How do you grip a surface made largely of methionine and glycine? Methionine is greasy and flexible, while glycine offers little but backbone. That was the problem posed by this site on a DUF2267 domain-containing protein from Aureimonas, a patch of helices and loops that also held an aspartate and an arginine.

The target's sequence was: MSDLYDRLSASASLTPETAREAVGNILAFLRSQSDDPAVETMIAETPGADEAIGAAGDTEFGGGIMALGAKLMGLGLDMGQIRTVGEELVAFSKAHTDEATVSRAIASVPALAPFI

The starting design, a 94-residue minibinder, was: SRTLRRIRRYADDAFEEFERLIEAGKADEELLEAFEDVMSEAYIALQIYFFYLERMYAIYGTEEIRRAIDDTDRLARRVTRRAKEILEKYEAAQ

Co-folded model of the target and the binder:
Amino acid sequence: MSDLYDRLSASASLTPETAREAVGNILAFLRSQSDDPAVETMIAETPGADEAIGAAGDTEFGGGIMALGAKLMGLGLDMGQIRTVGEELVAFSKAHTDEATVSRAIASVPALAPFI
Amino acid sequence: SRTLRRIRRYADDAFEEFERLIEAGKADEELLEAFEDVMSEAYIALQIYFFYLERMYAIYGTEEIRRAIDDTDRLARRVTRRAKEILEKYEAAQ
Repeated sequence: MSDLYDRLSASASLTPETAREAVGNILAFLRSQSDDPAVETMIAETPGADEAIGAAGDTEFGGGIMALGAKLMGLGLDMGQIRTVGEELVAFSKAHTDEATVSRAIASVPALAPFI
Repeated sequence: SRTLRRIRRYADDAFEEFERLIEAGKADEELLEAFEDVMSEAYIALQIYFFYLERMYAIYGTEEIRRAIDDTDRLARRVTRRAKEILEKYEAAQ
């Protein structure tokens, strides 16, 4: 996961701490919104994903995608940075699992489509 | 921009109605579900417009488009902050 945070520091101008919090909230949101087993496979096979989710703290997402957006903007991210985090997380996960699993996991939560 | 004013009016009108219903003692699960739907719709509309503006900026690069991008991000922050306040009011009424 440190390689992902290093990439996010370069591509989205985020501190490693903010990048980890953003990634953790996105993964927690994905887990909270989906019953598709591909989501758990993606999390299990993406290095550091469980740690990031744990570090995100309370991850209840009443209000759906708006709640995720509010948390990420509360961390200081603008809409462009949120998109970059999502894109880099997806690419990182595909490299460590496979494209089919990650694509299925993302597709199971249609609200994420505009972010990625 | 006209698009942003329409989204803002939609969100503001809906949020005012949710507040009114909460204050009238209607803070039930059906209201929460409707609130979640409206919040999601408003935020998705802002994300789609933001994405469109970024593509247009890549093509034309004008200050007008730049300002619209900034305005869209600003409206998203306002909408998310306002939605959080209303949700807190809902929870306080339980």

Every structure and outcome here came from computation, and none from a measurement at the bench. The binder faced the target with its second and third helices, and each trial made one or more swaps in the best design so far, which I'll call the template.

The first trial swapped the binder's Asp73 to His, and predicted affinity fell. From the third helix, the aspartate had rested against the target's Asp78 and Met79 and hydrogen-bonded to the Met79 backbone. The variant could not be placed reliably, so we can only infer that a ring suited this spot less well than a small polar group.

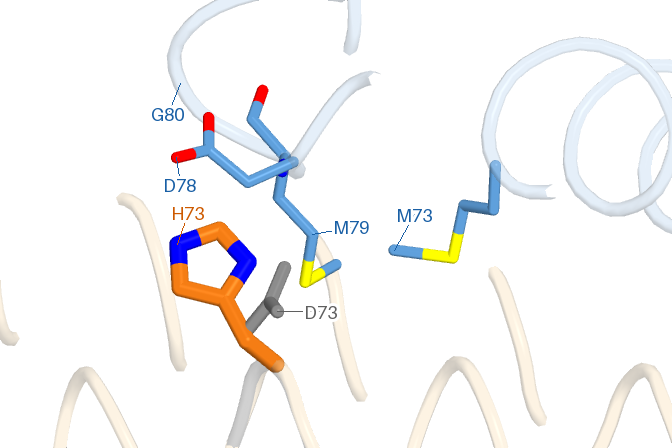
Asp73 to His, laid onto the template's pose, with the old side chain in gray, the new one in orange and the target's Met73, Asp78, Met79 and Gly80 in blue. The close-ups each come from a single predicted structure, whose polar contacts are dashed; some don't hold up in repeat predictions, and the text doesn't count them.

Trial two combined Phe51 to Met, Asp73 to Leu and Leu87 to Ile, and the modelled interaction got weaker. Phe51 had leaned on the target's Arg83, while Leu87 had only grazed its Gly62. Leucine at 73 could not supply the side-chain hydrogen bond, but with no dependable pose, no single swap could be blamed.

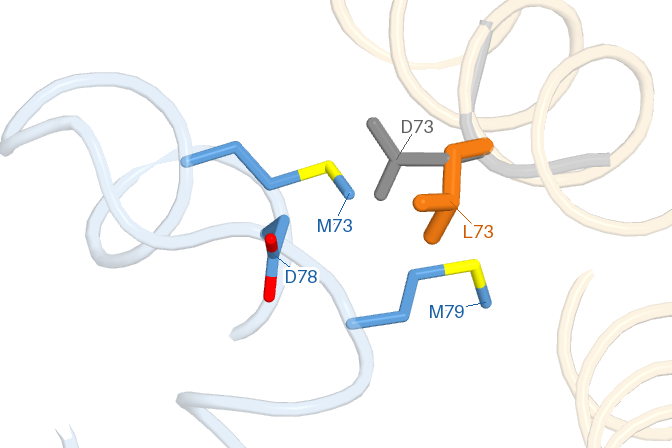
Asp73 to Leu, overlaid on the template's pose near the target's Met73, Asp78 and Met79.

With Arg77 to Met, computed binding went down. This third-helix arginine had lain along the target's Met73 and hydrogen-bonded to the backbone of its Leu77. The new geometry was uncertain, but methionine presumably mimicked the greasy stem of arginine without replacing its polar tip.

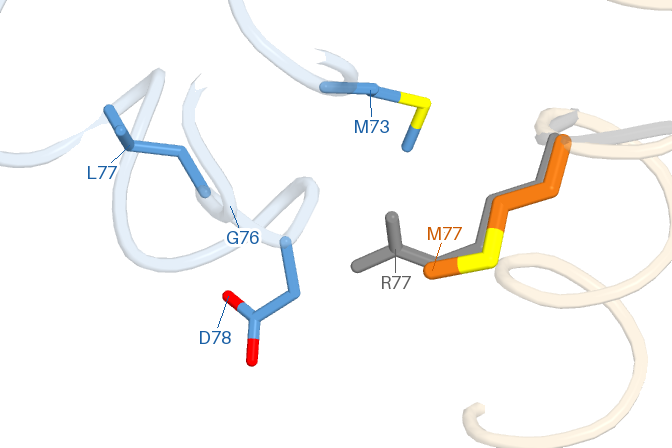
Arg77 to Met, beside the target's Met73, Gly76, Leu77 and Asp78.

On the second helix, Glu54 to Ser made predicted binding weaker. The glutamate had formed a salt bridge with the target's Arg83. A short, neutral serine could not replace that pairing, a plausible cause, though the variant's placement was unresolved.

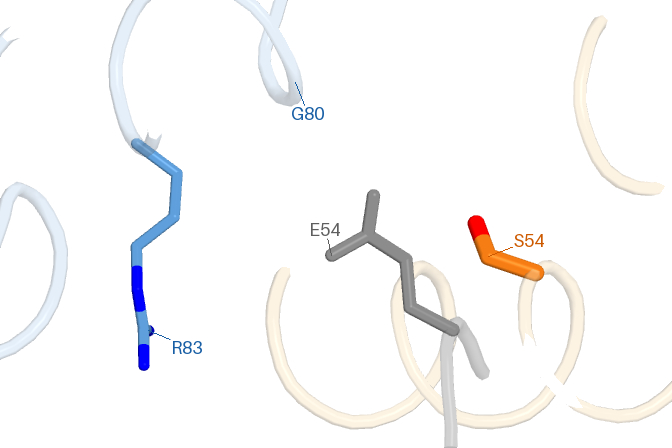
Glu54 to Ser, with the target's Gly80 and Arg83.

Trial five brought together Phe51 to Gly, Glu54 to Ala and Asp73 to Pro, and predicted affinity dropped. The swaps removed the side chains that had met the target's Arg83 and bonded to its Met79 backbone. Glycine and proline also tend to destabilize helices, and without a trustworthy structure these causes could not be separated.

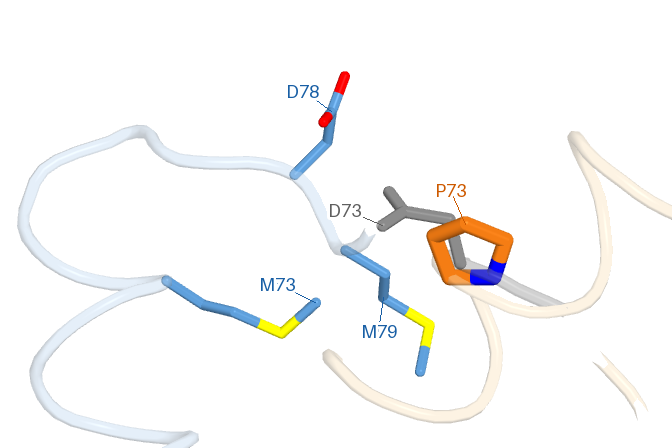
Asp73 to Pro, set onto the template's pose by the target's Met73, Asp78 and Met79.

Swapping Tyr43 to Asn weakened the modelled interaction. The tyrosine had reached from the second helix into a hydrophobic patch formed by the target's Ile65, Met66, Gly69 and Phe115. No clear pose emerged, but asparagine was probably too small and polar to cover that surface.

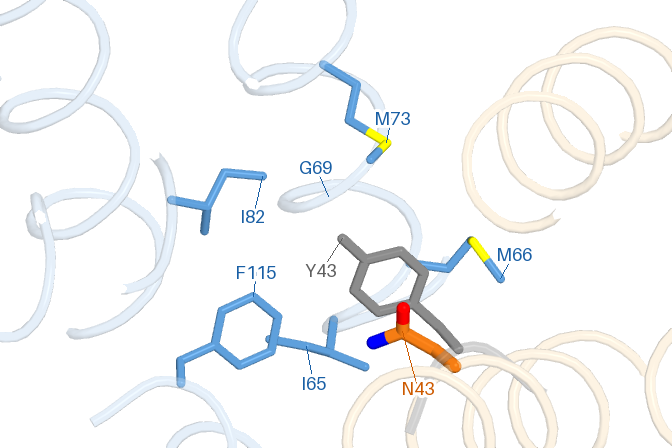
Tyr43 to Asn, laid onto the template's pose among the target's Ile65, Met66, Gly69 and Phe115.

Next came Thr80 to Lys, and computed binding went down. This third-helix threonine had nestled against the target's Met66 and Ala70. A long, charged chain would likely be hard to fit there, although where it ended up was unclear.

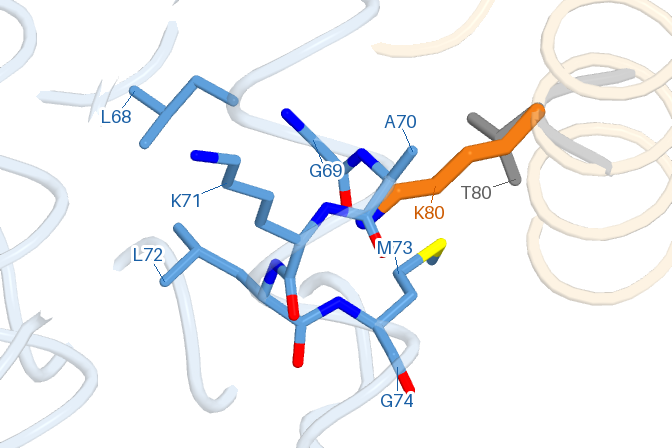
Thr80 to Lys, overlaid on the template's pose near the target's Gly69, Ala70 and Met73.

In trial eight, Tyr43 to Gln, Phe50 to Leu and Asp73 to Tyr together lowered predicted affinity. The binder gave up its ring in the hydrophobic patch, the ring that had covered the target's Met79 and Gly80, and its small hydrogen-bonding group at 73. Any of these might have mattered, and the complex was too uncertain to say which.

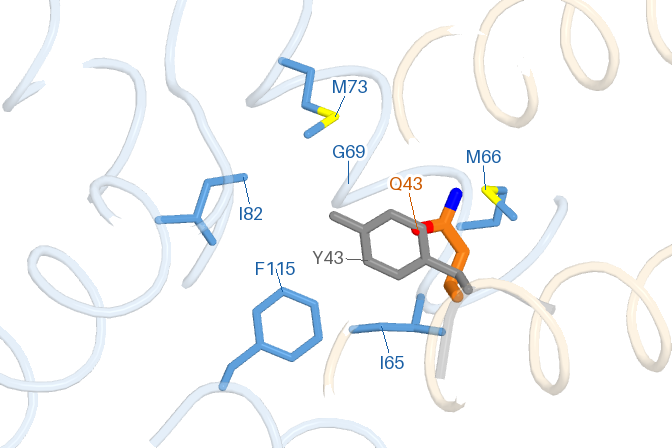
Tyr43 to Gln, set onto the template's pose among the target's Ile65, Met66, Gly69 and Phe115.

Predicted binding was weaker with Met39 to Leu. The second-helix methionine had lain against the target's Met66. Leucine is also hydrophobic, so its branched shape may have been the difficulty, but there was no reliable pose to confirm that.

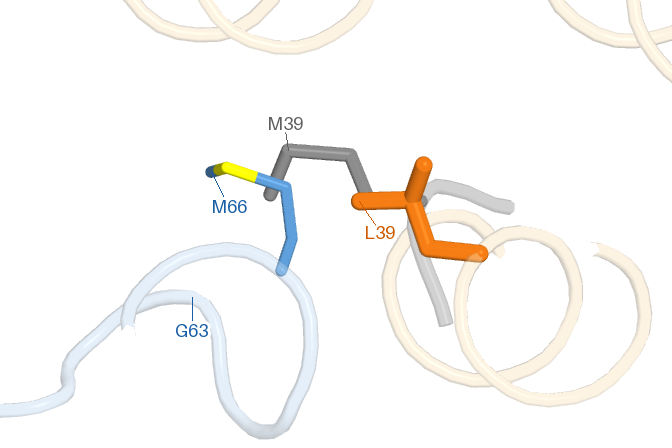
Met39 to Leu, near the target's Gly63 and Met66.

Trial ten joined Ser40 to Trp, Asp73 to Tyr and Arg77 to His, and the modelled interaction weakened. Ser40 had skimmed the target's Gly63, Gly64 and Ile65, where tryptophan may have lacked room. The other swaps replaced side chains that had bonded to the target's backbone. With the binder's position in doubt, the cause stayed open.

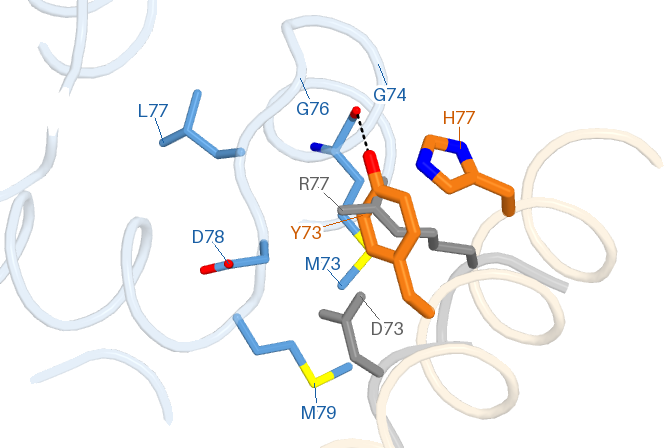
Asp73 to Tyr and Arg77 to His, with the target's Met73, Leu77, Asp78 and Met79.

With Asp73 to Asn, predicted affinity rose. Asparagine kept the contacts with the target's Asp78 and Met79, including the backbone hydrogen bond, and the binder's Tyr43 now reached Met79 too. The likely benefit was keeping the size and polarity of aspartate while removing a negative charge beside Asp78. This variant became the template.

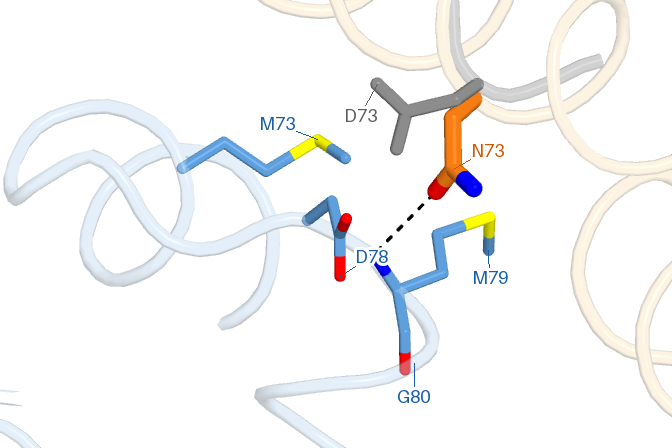
Asp73 to Asn, beside the target's Met73, Asp78, Met79 and Gly80.

Swapping Glu54 to Pro sent computed binding sharply down. In this template the glutamate only brushed the target's Arg83, so the lost contact hardly explained so large a fall. The variant had no settled pose, and proline more likely disrupted the second helix, which carried much of the interface.

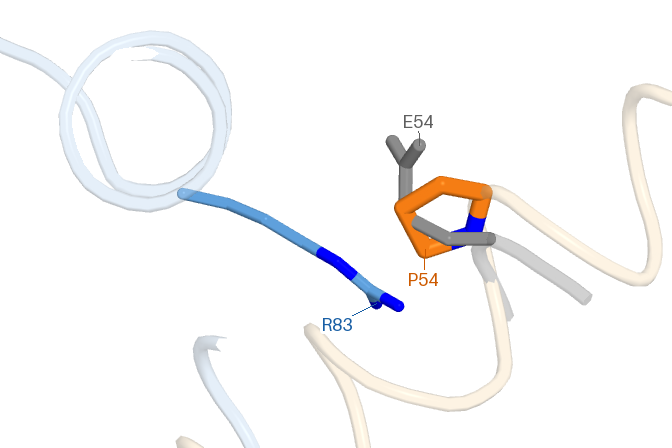
Glu54 to Pro, laid onto the template's pose by the target's Arg83.

Trial thirteen swapped Tyr43 to Phe, and the modelled interaction got stronger. The ring still met the target's Met66, Gly69, Met79 and Phe115, though Ile65 slipped out of contact in this structure. Only the hydroxyl had been removed, which suggested that the patch preferred a wholly nonpolar ring. Phe43 was carried forward.

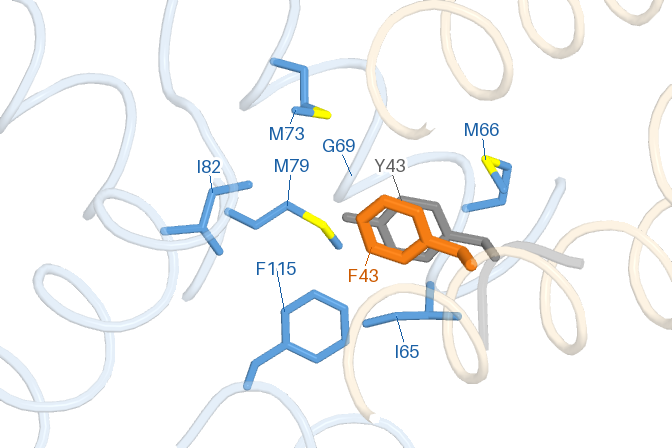
Tyr43 to Phe, among the target's Ile65, Met66, Gly69, Met79 and Phe115.

On the third helix, Thr72 to Trp made predicted binding far weaker. Threonine had made only glancing contact with the target's Met79, so there was little to lose. Perhaps the bulky indole crowded the interface or the binder's own helices, but the prediction was too uncertain to show it.

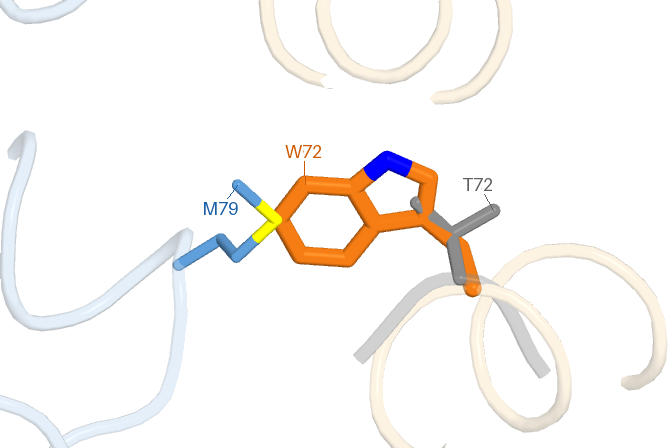
Thr72 to Trp, overlaid on the template's pose near the target's Met79.

Next came Phe51 to Leu, and predicted affinity rose steeply. Leucine kept the contact with the target's Arg83 and added its Pro114, while the binder's Gln47 gained a hydrogen bond to the Pro114 backbone. The smaller side chain seemed to let the second helix settle against that part of the target. Leu51 joined the template.

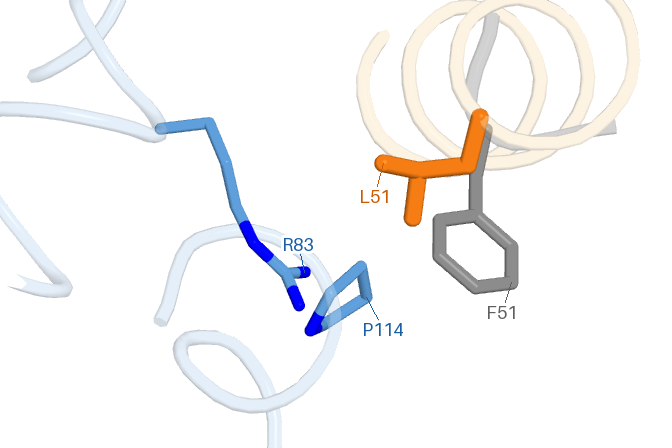
Phe51 to Leu, with the target's Arg83 and Pro114.

With Gln47 to Ile, computed binding went down. Isoleucine still touched the target's Pro114 and Phe115, but it lost Met79 and the backbone hydrogen bond. Nearby, the binder's Leu46 came away from Met79 and its Ile48 from Pro114. A restored salt bridge from Glu54 to the target's Arg83 did not compensate, suggesting that the glutamine had anchored this stretch of helix.

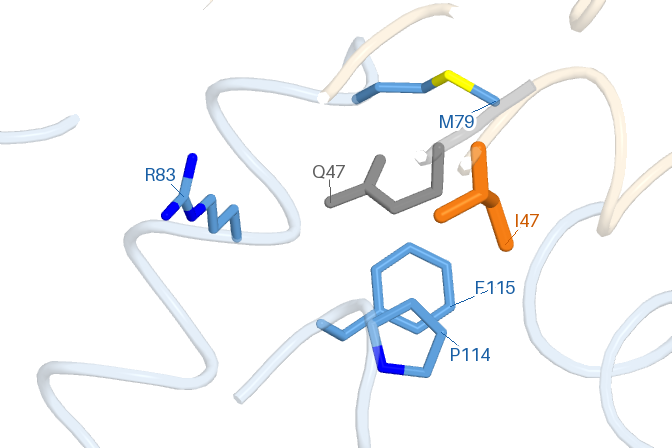
Gln47 to Ile, near the target's Met79, Arg83, Pro114 and Phe115.

Trial seventeen combined Glu36 to Tyr, Phe43 to Trp and Gln47 to Met, and the modelled interaction got much weaker. Tyrosine lay on the target's Gly62 and Gly63 but lacked the glutamate's hydrogen bond to the Gly63 backbone. Tryptophan gained the target's Met73 and lost Ile65, which Phe43 touched in this template. Methionine kept the glutamine's packing without its bond to Pro114, and the Glu54 salt bridge reappeared. Lost backbone bonds or an oversized ring could each have contributed.

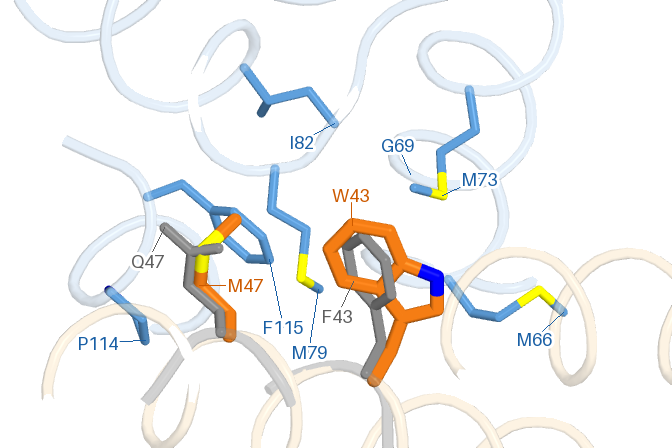
Phe43 to Trp and Gln47 to Met, among the target's Met66, Met73, Met79, Pro114 and Phe115.

After Met39 to Gly, Phe50 to Met and Leu87 to Met, predicted binding was about the same. Gly39 scarcely reached the target's Met66, Met50 held its Met79 but not Gly80, and Met87 found its Gly62. Elsewhere in the binder, Ile44 shifted from the target's Ile65 to Pro114, Glu54 regained its salt bridge, Ser40 lost a hydrogen bond to the Gly63 backbone, and Leu46 left Met79. Gains and losses may have cancelled, and the template stayed unchanged.

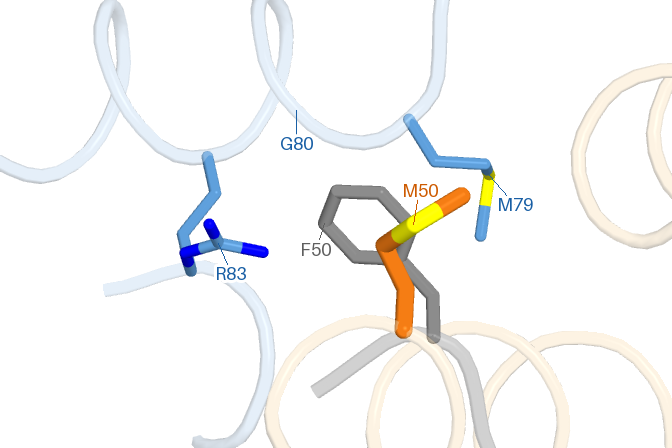
Phe50 to Met, beside the target's Met79, Gly80 and Arg83.

Trial nineteen combined Leu46 to Met, Thr72 to Asp and Leu87 to Val, and computed binding went up. Met46 only grazed the target's Met79, where leucine had packed, and Asp72 lost the threonine's faint touch on that residue. Position 87 had no consistent contact before or after. The contacts did not explain the gain, and no swap could be credited alone, but all three were kept.

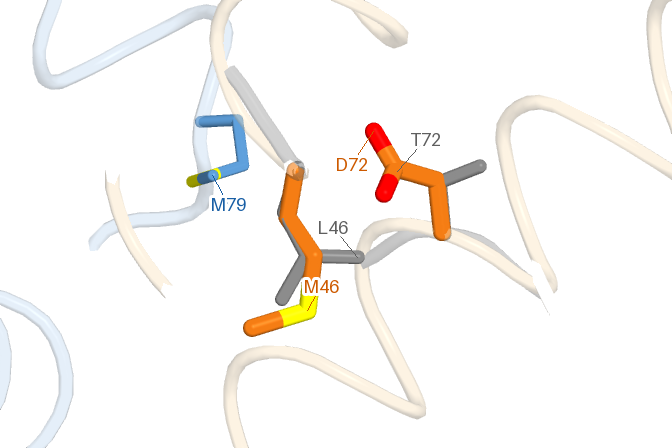
Leu46 to Met and Thr72 to Asp, with the target's Met79.

That variant was the best overall, with far stronger predicted binding than the start. It carried Tyr43 to Phe, Leu46 to Met, Phe51 to Leu, Thr72 to Asp, Asp73 to Asn and Leu87 to Val, and its interface was modelled with confidence.

Its sequence was: SRTLRRIRRYADDAFEEFERLIEAGKADEELLEAFEDVMSEAFIAMQIYFLYLERMYAIYGTEEIRRAIDDDNRLARRVTRRAKEIVEKYEAAQ

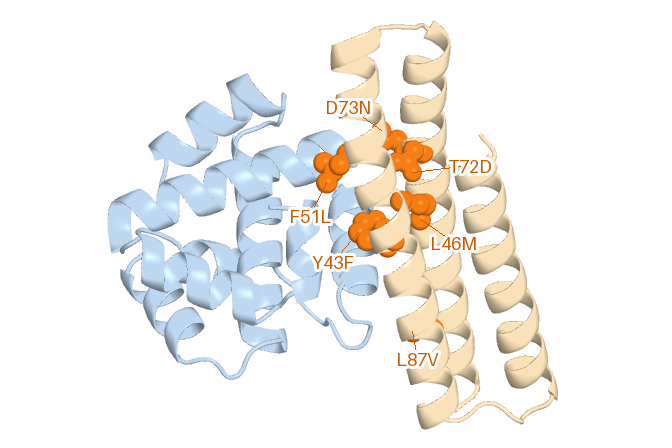
The whole final complex, with the target in pale blue, the binder in pale orange and the side chains that differ from the start as orange spheres.

So what did this target want from a binder? The predictions favored hydrophobic side chains of well-matched size: phenylalanine at 43, against the target's Ile65, Gly69, Met79 and Phe115, and leucine at 51, against its Arg83 and Pro114. Around them, the binder's Met39, Phe50 and compact Ala76, Thr80 and Ala83 covered the target's methionines.

They also favored polar side chains that could reach the target's backbone: Gln47 to Pro114, Arg77 to Met73 and Leu77, Ser40 to Gly63 and Met66, and a small, neutral Asn73 to Met79, next to the acidic Asp78. The salt bridge from Glu54 seemed useful at the start, but the best design did without it. What the predictions argued against was trading those backbone partners for greasy or bulky groups, putting a small polar residue at 43, forcing tryptophan into 72 or lysine into 80, and placing proline in the helices that faced the target.